A nanobody against a SAV-6107-like HEPN domain

The surface this nanobody covers on its target, a SAV-6107-like HEPN domain-containing protein from Pseudonocardiaceae, is almost entirely helical. It presents aromatic side chains, a stretch of small alanines and serines, and a polar band of arginine, aspartate and glutamine. The structures and every change in binding described here are computational predictions, unconfirmed by measurement.

Target sequence: MTTTLDHRDHPQDPLSTVPEPALTLLSQAQRGLADAEVDRDAAQRFATSYLAALRAAAALLALRGRPHRANARPMSVWTLLASVAPEMREWAAFFASCSATRASVQAGITRAVTDRSADDLVRQAGQFVELVERAVHGSR

Starting nanobody: QLQLVESGGGLVQAGGSMRLSCAASGSVDIIADGWHRQAPGKQRELVAAIFYEVPSYDDSVKGRFTISRDNTKNTVYLQMNSLKVEDTAVYYCARYPSSSPSKAYWGQGTQVTVSS

Structure prediction before any mutation:
């Protein structure tokens, strides 16, 4: 349906320009990482850094196009990322491995997150966002 | 460096059970483990994972598969119960180092075939 990013109205010309939604999502991801780095709450650092990674993946989807599917069943961002950006497949698998931890945090169950696991995710999300930023800007 | 060896695959009838093992040699700081599968003509998919101490499962296997880790044997397991024909695939273990997930270590893959 229309609940996903739809960029048919935007020129998707990788020979000339990066779509505005992709740049907006990357900017939001970068701000989220900055916020996560100063947040003293481990569960919040985890949630904010995970969201930053999701936004970076969405930026790549905005740039490269979301695969069309006859099946209306929703797919995770990580599954979509692996299909449109095979070079990011390992990153997609890693963030997917965090899905139960993210679900627990969203439900207010914070015991699944420690300072160590939150700090690891901030670092991994930071690396991923940087890689996506290079991929998006390198398309110019 | 880390080397991974999978074992435990084979042929099983629907409704049966099977346990896959992934033994690691070497020492690397690992933050996540996963079992992935790839059926013919399909993309590889993550079916079970452990992030630190928290397991997670794809909806298609929840309640039937259990991932576990034995750190004293440096081994990750996938217990698969109530197997279905749709579970037929090559199963791969992966271990994700703390330094970068892009440097994930993979096993060679083991075939699981579920017959009706």
């Amino acid at each position: 349906m229309t609940t996903t990013l739809d960029h048919r109205d935007h020129p998707q010309d990788p020979l000339s320009t990066v779509p505005e939604p992709a740049l907006t999502l990357l900017s939001q991801a970068q701000r989220g990482l900055a916020d996560a780095e100063v947040d003293r709450d481990a569960a919040q650092r985890f949630a904010t850094s995970y969201l930053a990674a999701l936004r970076a993946a969405a930026a790549l989807l905005a740039l490269r196009g979301r695969p069309h599917r006859a099946n209306a069943r929703p797919m995770s961002v990580w599954t979509l990322l692996a299909s449109v950006a095979p070079e990011m497949r390992e990153w997609a698998a890693f963030f997917a491995s965090c899905s139960a931890t993210r679900a627990s945090v969203q439900a207010g169950i914070t015991r699944a997150v420690t300072d160590r696991s939150a700090d690891d995710l901030v670092r991994q999300a930071g690396q991923f966002v940087e890689l996506v930023e290079r991929a998006v800007h390198g398309s110019r | 460096q880390l080397q991974l060896v999978e074992s435990g695959g084979g042929l099983v009838q629907a409704g049966g059970s099977m346990r896959l093992s992934c033994a690691a040699s070497g020492s690397v700081d690992i933050i996540a483990d996963g079992w992935h599968r790839q059926a013919p003509g399909k993309q590889r998919e993550l079916v079970a994972a452990i992030f630190y101490e928290v397991p997670s499962y794809d909806d298609s296997v929840k309640g039937r598969f259990t991932i576990s880790r034995d750190n004293t044997k440096n081994t990750v397991y996938l217990q698969m119960n109530s197997l279905k024909v749709e579970d037929t695939a090559v199963y791969y273990c992966a271990r994700y180092p703390s330094s970068s997930p892009s440097k994930a270590y993979w096993g060679q893959g083991t075939q699981v075939t579920v017959s009706s």

Numbering runs sequentially along each chain and follows no antibody scheme. At the start, the binder's I31 and A32 in CDR1, F51 in CDR2, and Y96 and P101 in CDR3 gather around target F94, while binder Y52 reaches the polar band. Each variant is compared with the baseline, the best design up to that point.

The first variant, S98R in CDR3, is predicted to strengthen binding. Serine offers only a backbone hydrogen bond to target Q124. Arginine keeps it, adds a backbone bond to target R123, and lies against target D120 in a salt bridge. That pairing probably outweighs the nearness of the target's like-charged R116 and R123, and the lost contact between binder A32 and target F94. This variant becomes the baseline.

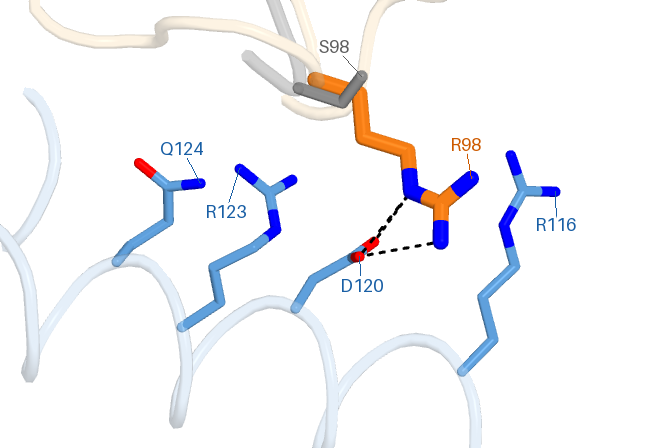
S98R, with the old side chain in gray, the new one in orange, and target R116, D120, R123 and Q124 in blue. Only one of the repeated predictions is pictured each time, with dashes for its possible hydrogen bonds; some don't hold up in repeat predictions, and the text doesn't count them.

At the same position, R98Y is predicted to be very harmful. The variant has no reliably modelled pose, so its contacts are unknown, but a neutral ring cannot replace the salt bridge to target D120.

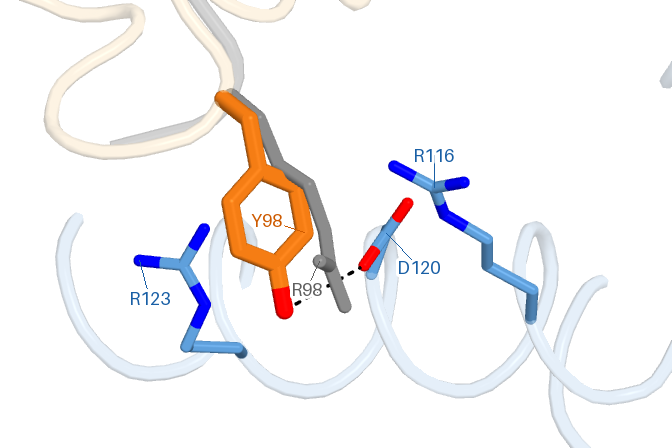
R98Y with target R116, D120 and R123.

For Y52F in CDR2, the predicted effect is strongly negative. Tyrosine rests against target R116 and S117 and hydrogen-bonds to D120. The variant cannot be placed with confidence, but since phenylalanine lacks only the hydroxyl, that hydrogen bond is probably important.

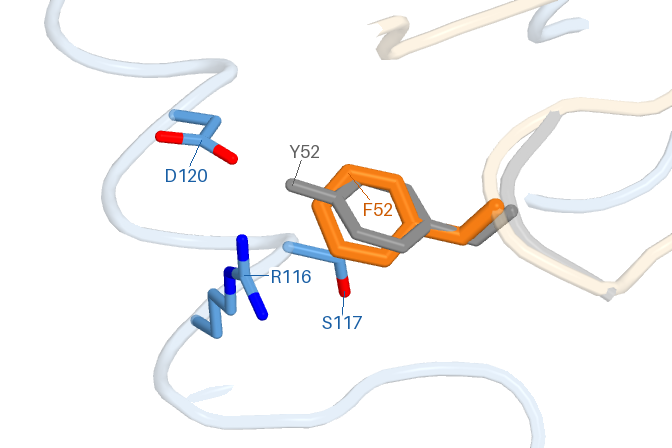
Y52F beside target R116, S117 and D120.

A49K, also in CDR2, is predicted to weaken binding greatly. The alanine methyl sits directly against target S97, and no dependable pose emerges with lysine. A long, charged chain may not fit where the proteins approach so closely.

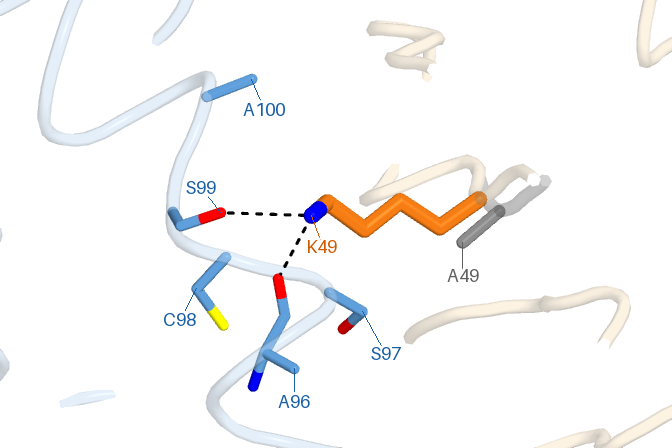
A49K with target A96, S97, C98, S99 and A100.

A49D puts the opposite charge there and is predicted to diminish binding sharply. Again the pose is uncertain. Since both charges fare poorly, the likelier problem is crowding or burial of a charged group against target S97, whatever its sign.

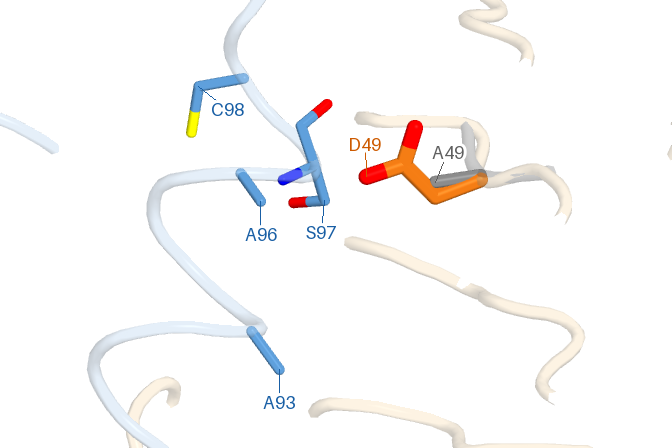
A49D laid onto the baseline pose, with target A93, A96, S97 and C98.

In CDR3, S99F is predicted to be harmful. Serine only grazes target R123, and phenylalanine does little more at target Q127, while binder F51 loses its contact with target S117. The ring seems to find no useful partner among these polar side chains.

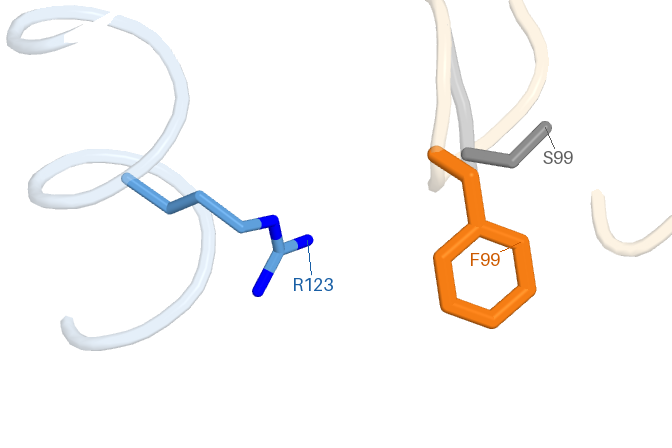
S99F near target R123.

The CDR1 mutation A32I has a negative predicted effect. In the baseline, alanine just brushes target S97, and with isoleucine the complex has no trustworthy pose. A light contact need not mean there is room for a branched side chain.

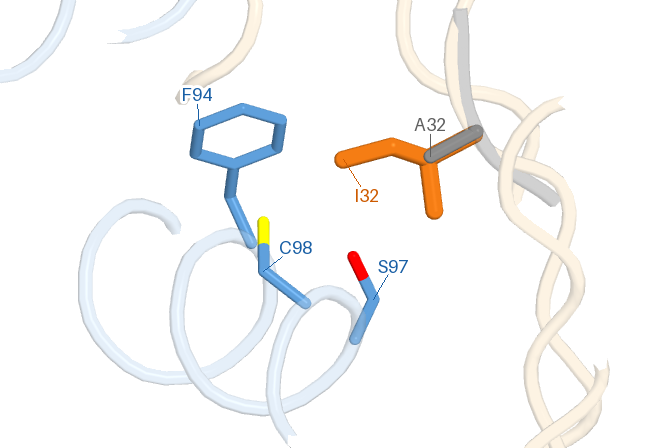
A32I laid onto the baseline pose, with target F94, S97 and C98.

S102G in CDR3 is predicted to boost binding greatly. Serine leans on target W91, whereas glycine scarcely meets W91 or E90. Elsewhere, binder A32 regains target F94 and the backbone of binder S99 bonds to target R123 and Q127, although binder F51 and Y52 lose contact with target S117 and R116, respectively. Removing the side chain, or freeing the backbone, may let the loop settle better. The baseline is now S98R/S102G.

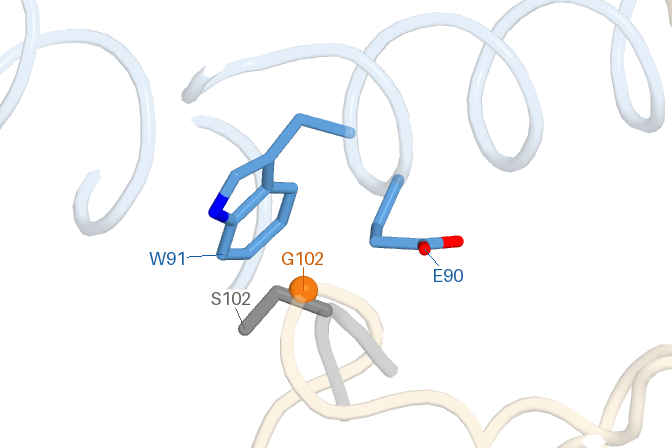
S102G beside target E90 and W91.

On this baseline, S99G is predicted to be harmless but brings no gain, and serine stays. Glycine makes the same hydrogen bonds to target R123 and Q127, which come from the binder's backbone and need no side chain.

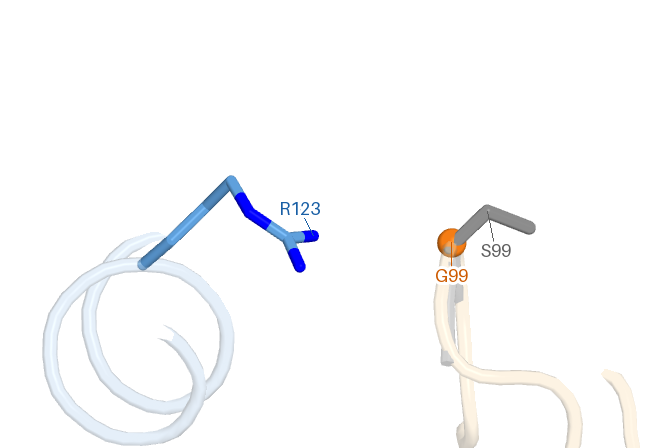
S99G near target R123.

With A49R, the predicted effect is strongly negative. Arginine trades alanine's fit against target S97 for a hydrogen bond to the backbone of target A93. Meanwhile, binder A32, F51 and Y96 lose their respective contacts with target F94, F46 and A93. Together with lysine and aspartate, this suggests that a larger, charged residue here disrupts the surrounding fit.

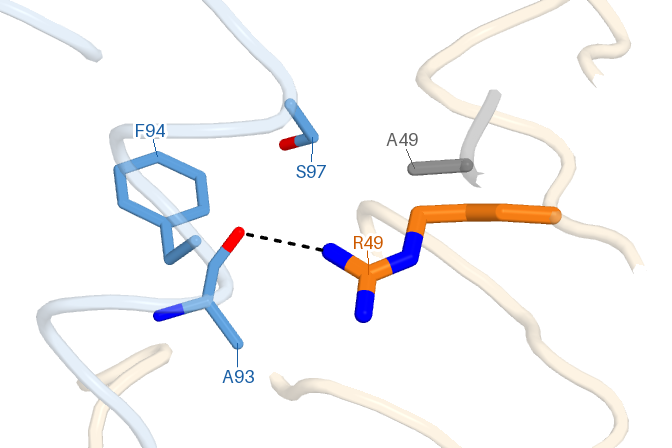
A49R with target A93, F94 and S97.

S99N is predicted to leave binding about the same and is not kept. The backbone bond to target Q127 persists, while that to target R123 goes. Serine, glycine and asparagine all serve here, so the position appears tolerant of modest side chains, though not of a bulky ring.

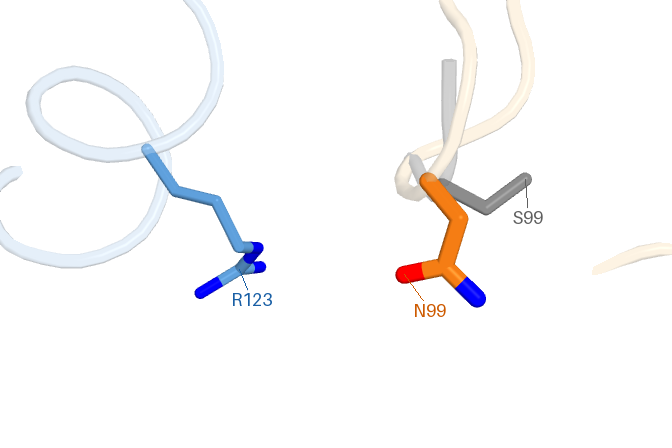
S99N near target R123.

The predicted effect of Y96V in CDR3 is neutral. Tyrosine covers target A93 and F94, whereas valine hardly reaches F94. Binder S56 gains a hydrogen bond to the backbone of target S97, and binder R98 comes near the like charge of target R123. These changes may offset one another, and the baseline keeps tyrosine.

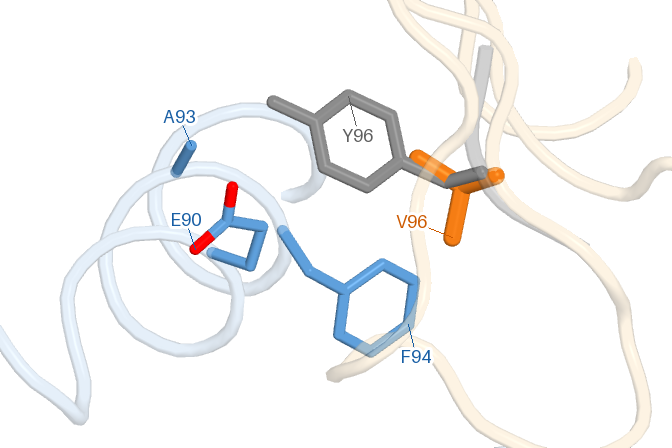
Y96V with target E90, A93 and F94.

I31W in CDR1 is predicted to weaken binding severely. Isoleucine makes a nonpolar contact with target F94, and the tryptophan variant yields no reliable pose. The indole is probably too large for the space, although it too is hydrophobic.

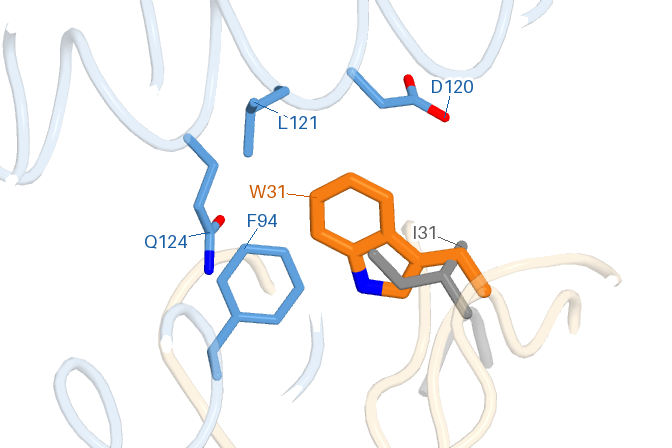
I31W with target F94, D120, L121 and Q124.

In CDR2, V54Y is predicted to be harmless. Valine lightly touches target A100, T101 and A112, and tyrosine settles against A112, a loop residue. This seems to be an edge with spare room, where added contact earns little. The mutation is not carried forward.

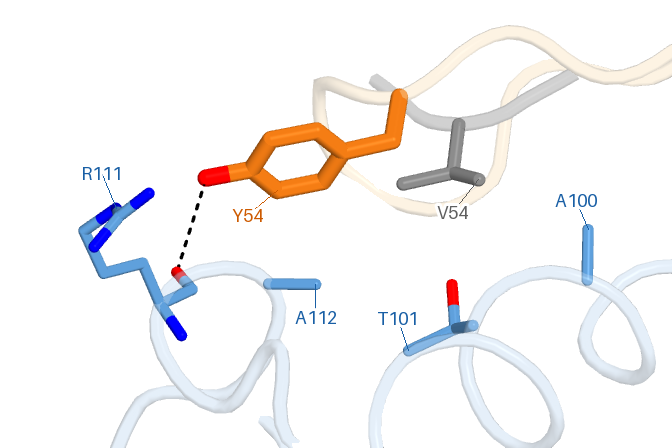
V54Y beside target A100, T101, R111 and A112.

P101G in CDR3 leaves predicted binding essentially unchanged. Proline nestles against target W91, F94 and Q124, while glycine only skims W91, Q124 and Q127. Binder Y96 loses target A93, and the backbone bonds from binder R98 to target Q124 and binder S99 to target R123 disappear. In possible compensation, binder I31, F51 and Y52 gain contact with target D120, S117 and R116, respectively. Proline is retained.

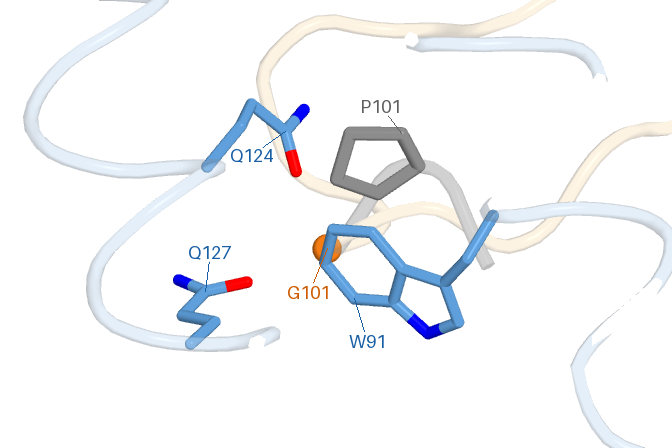
P101G, with the old binder laid onto the new pose beside target W91, Q124 and Q127.

The neighbouring mutation S100N is predicted to be helpful. Both serine and asparagine make only glancing contact with target W91 and Q127, so the contacts do not explain the gain. N100 joins the baseline.

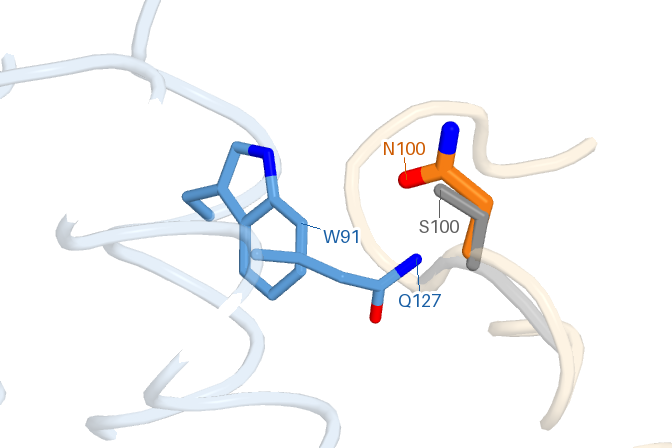
S100N with target W91 and Q127.

G102S restores the starting residue and is predicted to diminish binding greatly. Serine again presses on target W91, and binder A104 loses its contact with target E90. The preference for glycine thus holds in both directions, supporting the inference that a side chain here hinders the seating of CDR3.

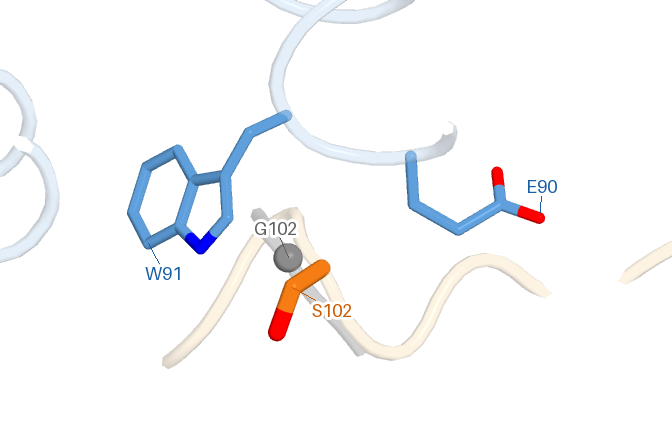
G102S beside target E90 and W91.

For Y96F, the predicted effect is neutral, and tyrosine stays. Either ring lies against target A93 and F94, so this hydroxyl appears dispensable, unlike that of binder Y52.

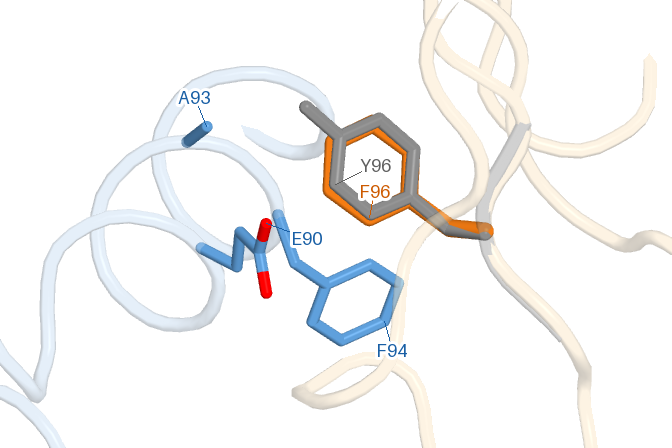
Y96F with target E90, A93 and F94.

The best design overall is S98R/S100N/S102G. It is predicted to bind far more strongly than the starting nanobody, and its interface is modelled with confidence.

Final sequence: QLQLVESGGGLVQAGGSMRLSCAASGSVDIIADGWHRQAPGKQRELVAAIFYEVPSYDDSVKGRFTISRDNTKNTVYLQMNSLKVEDTAVYYCARYPRSNPGKAYWGQGTQVTVSS

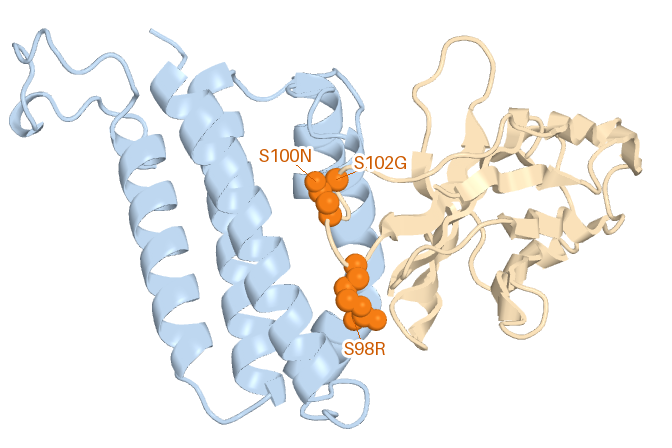
The final complex, with the target in pale blue, the binder in pale orange, and side chains that differ from the start as orange spheres.

Against this target, the predictions favor a binder that surrounds F94 with nonpolar groups and supplies polar partners for D120. Binder I31, A32, F51, Y96 and P101 cover the former, while the hydroxyl of Y52 and the positive charge of R98 engage the latter. The CDR3 backbone bonds to target R123, Q124 and Q127. Framework residues L46 and W106 meet target A96 and E90, though they, like binder F51, are untested by mutation.

The predictions also favor keeping the binder small at positions 32, 49 and 102, with alanine at the first two and glycine at the last, and they prefer asparagine to serine at 100. Positions 54, 96, 99 and 101 accept some substitutions without gain. The changes to avoid are larger, charged residues at 49, added bulk at 31 or 32, phenylalanine at 99, serine at 102, and the loss of either polar partner of target D120.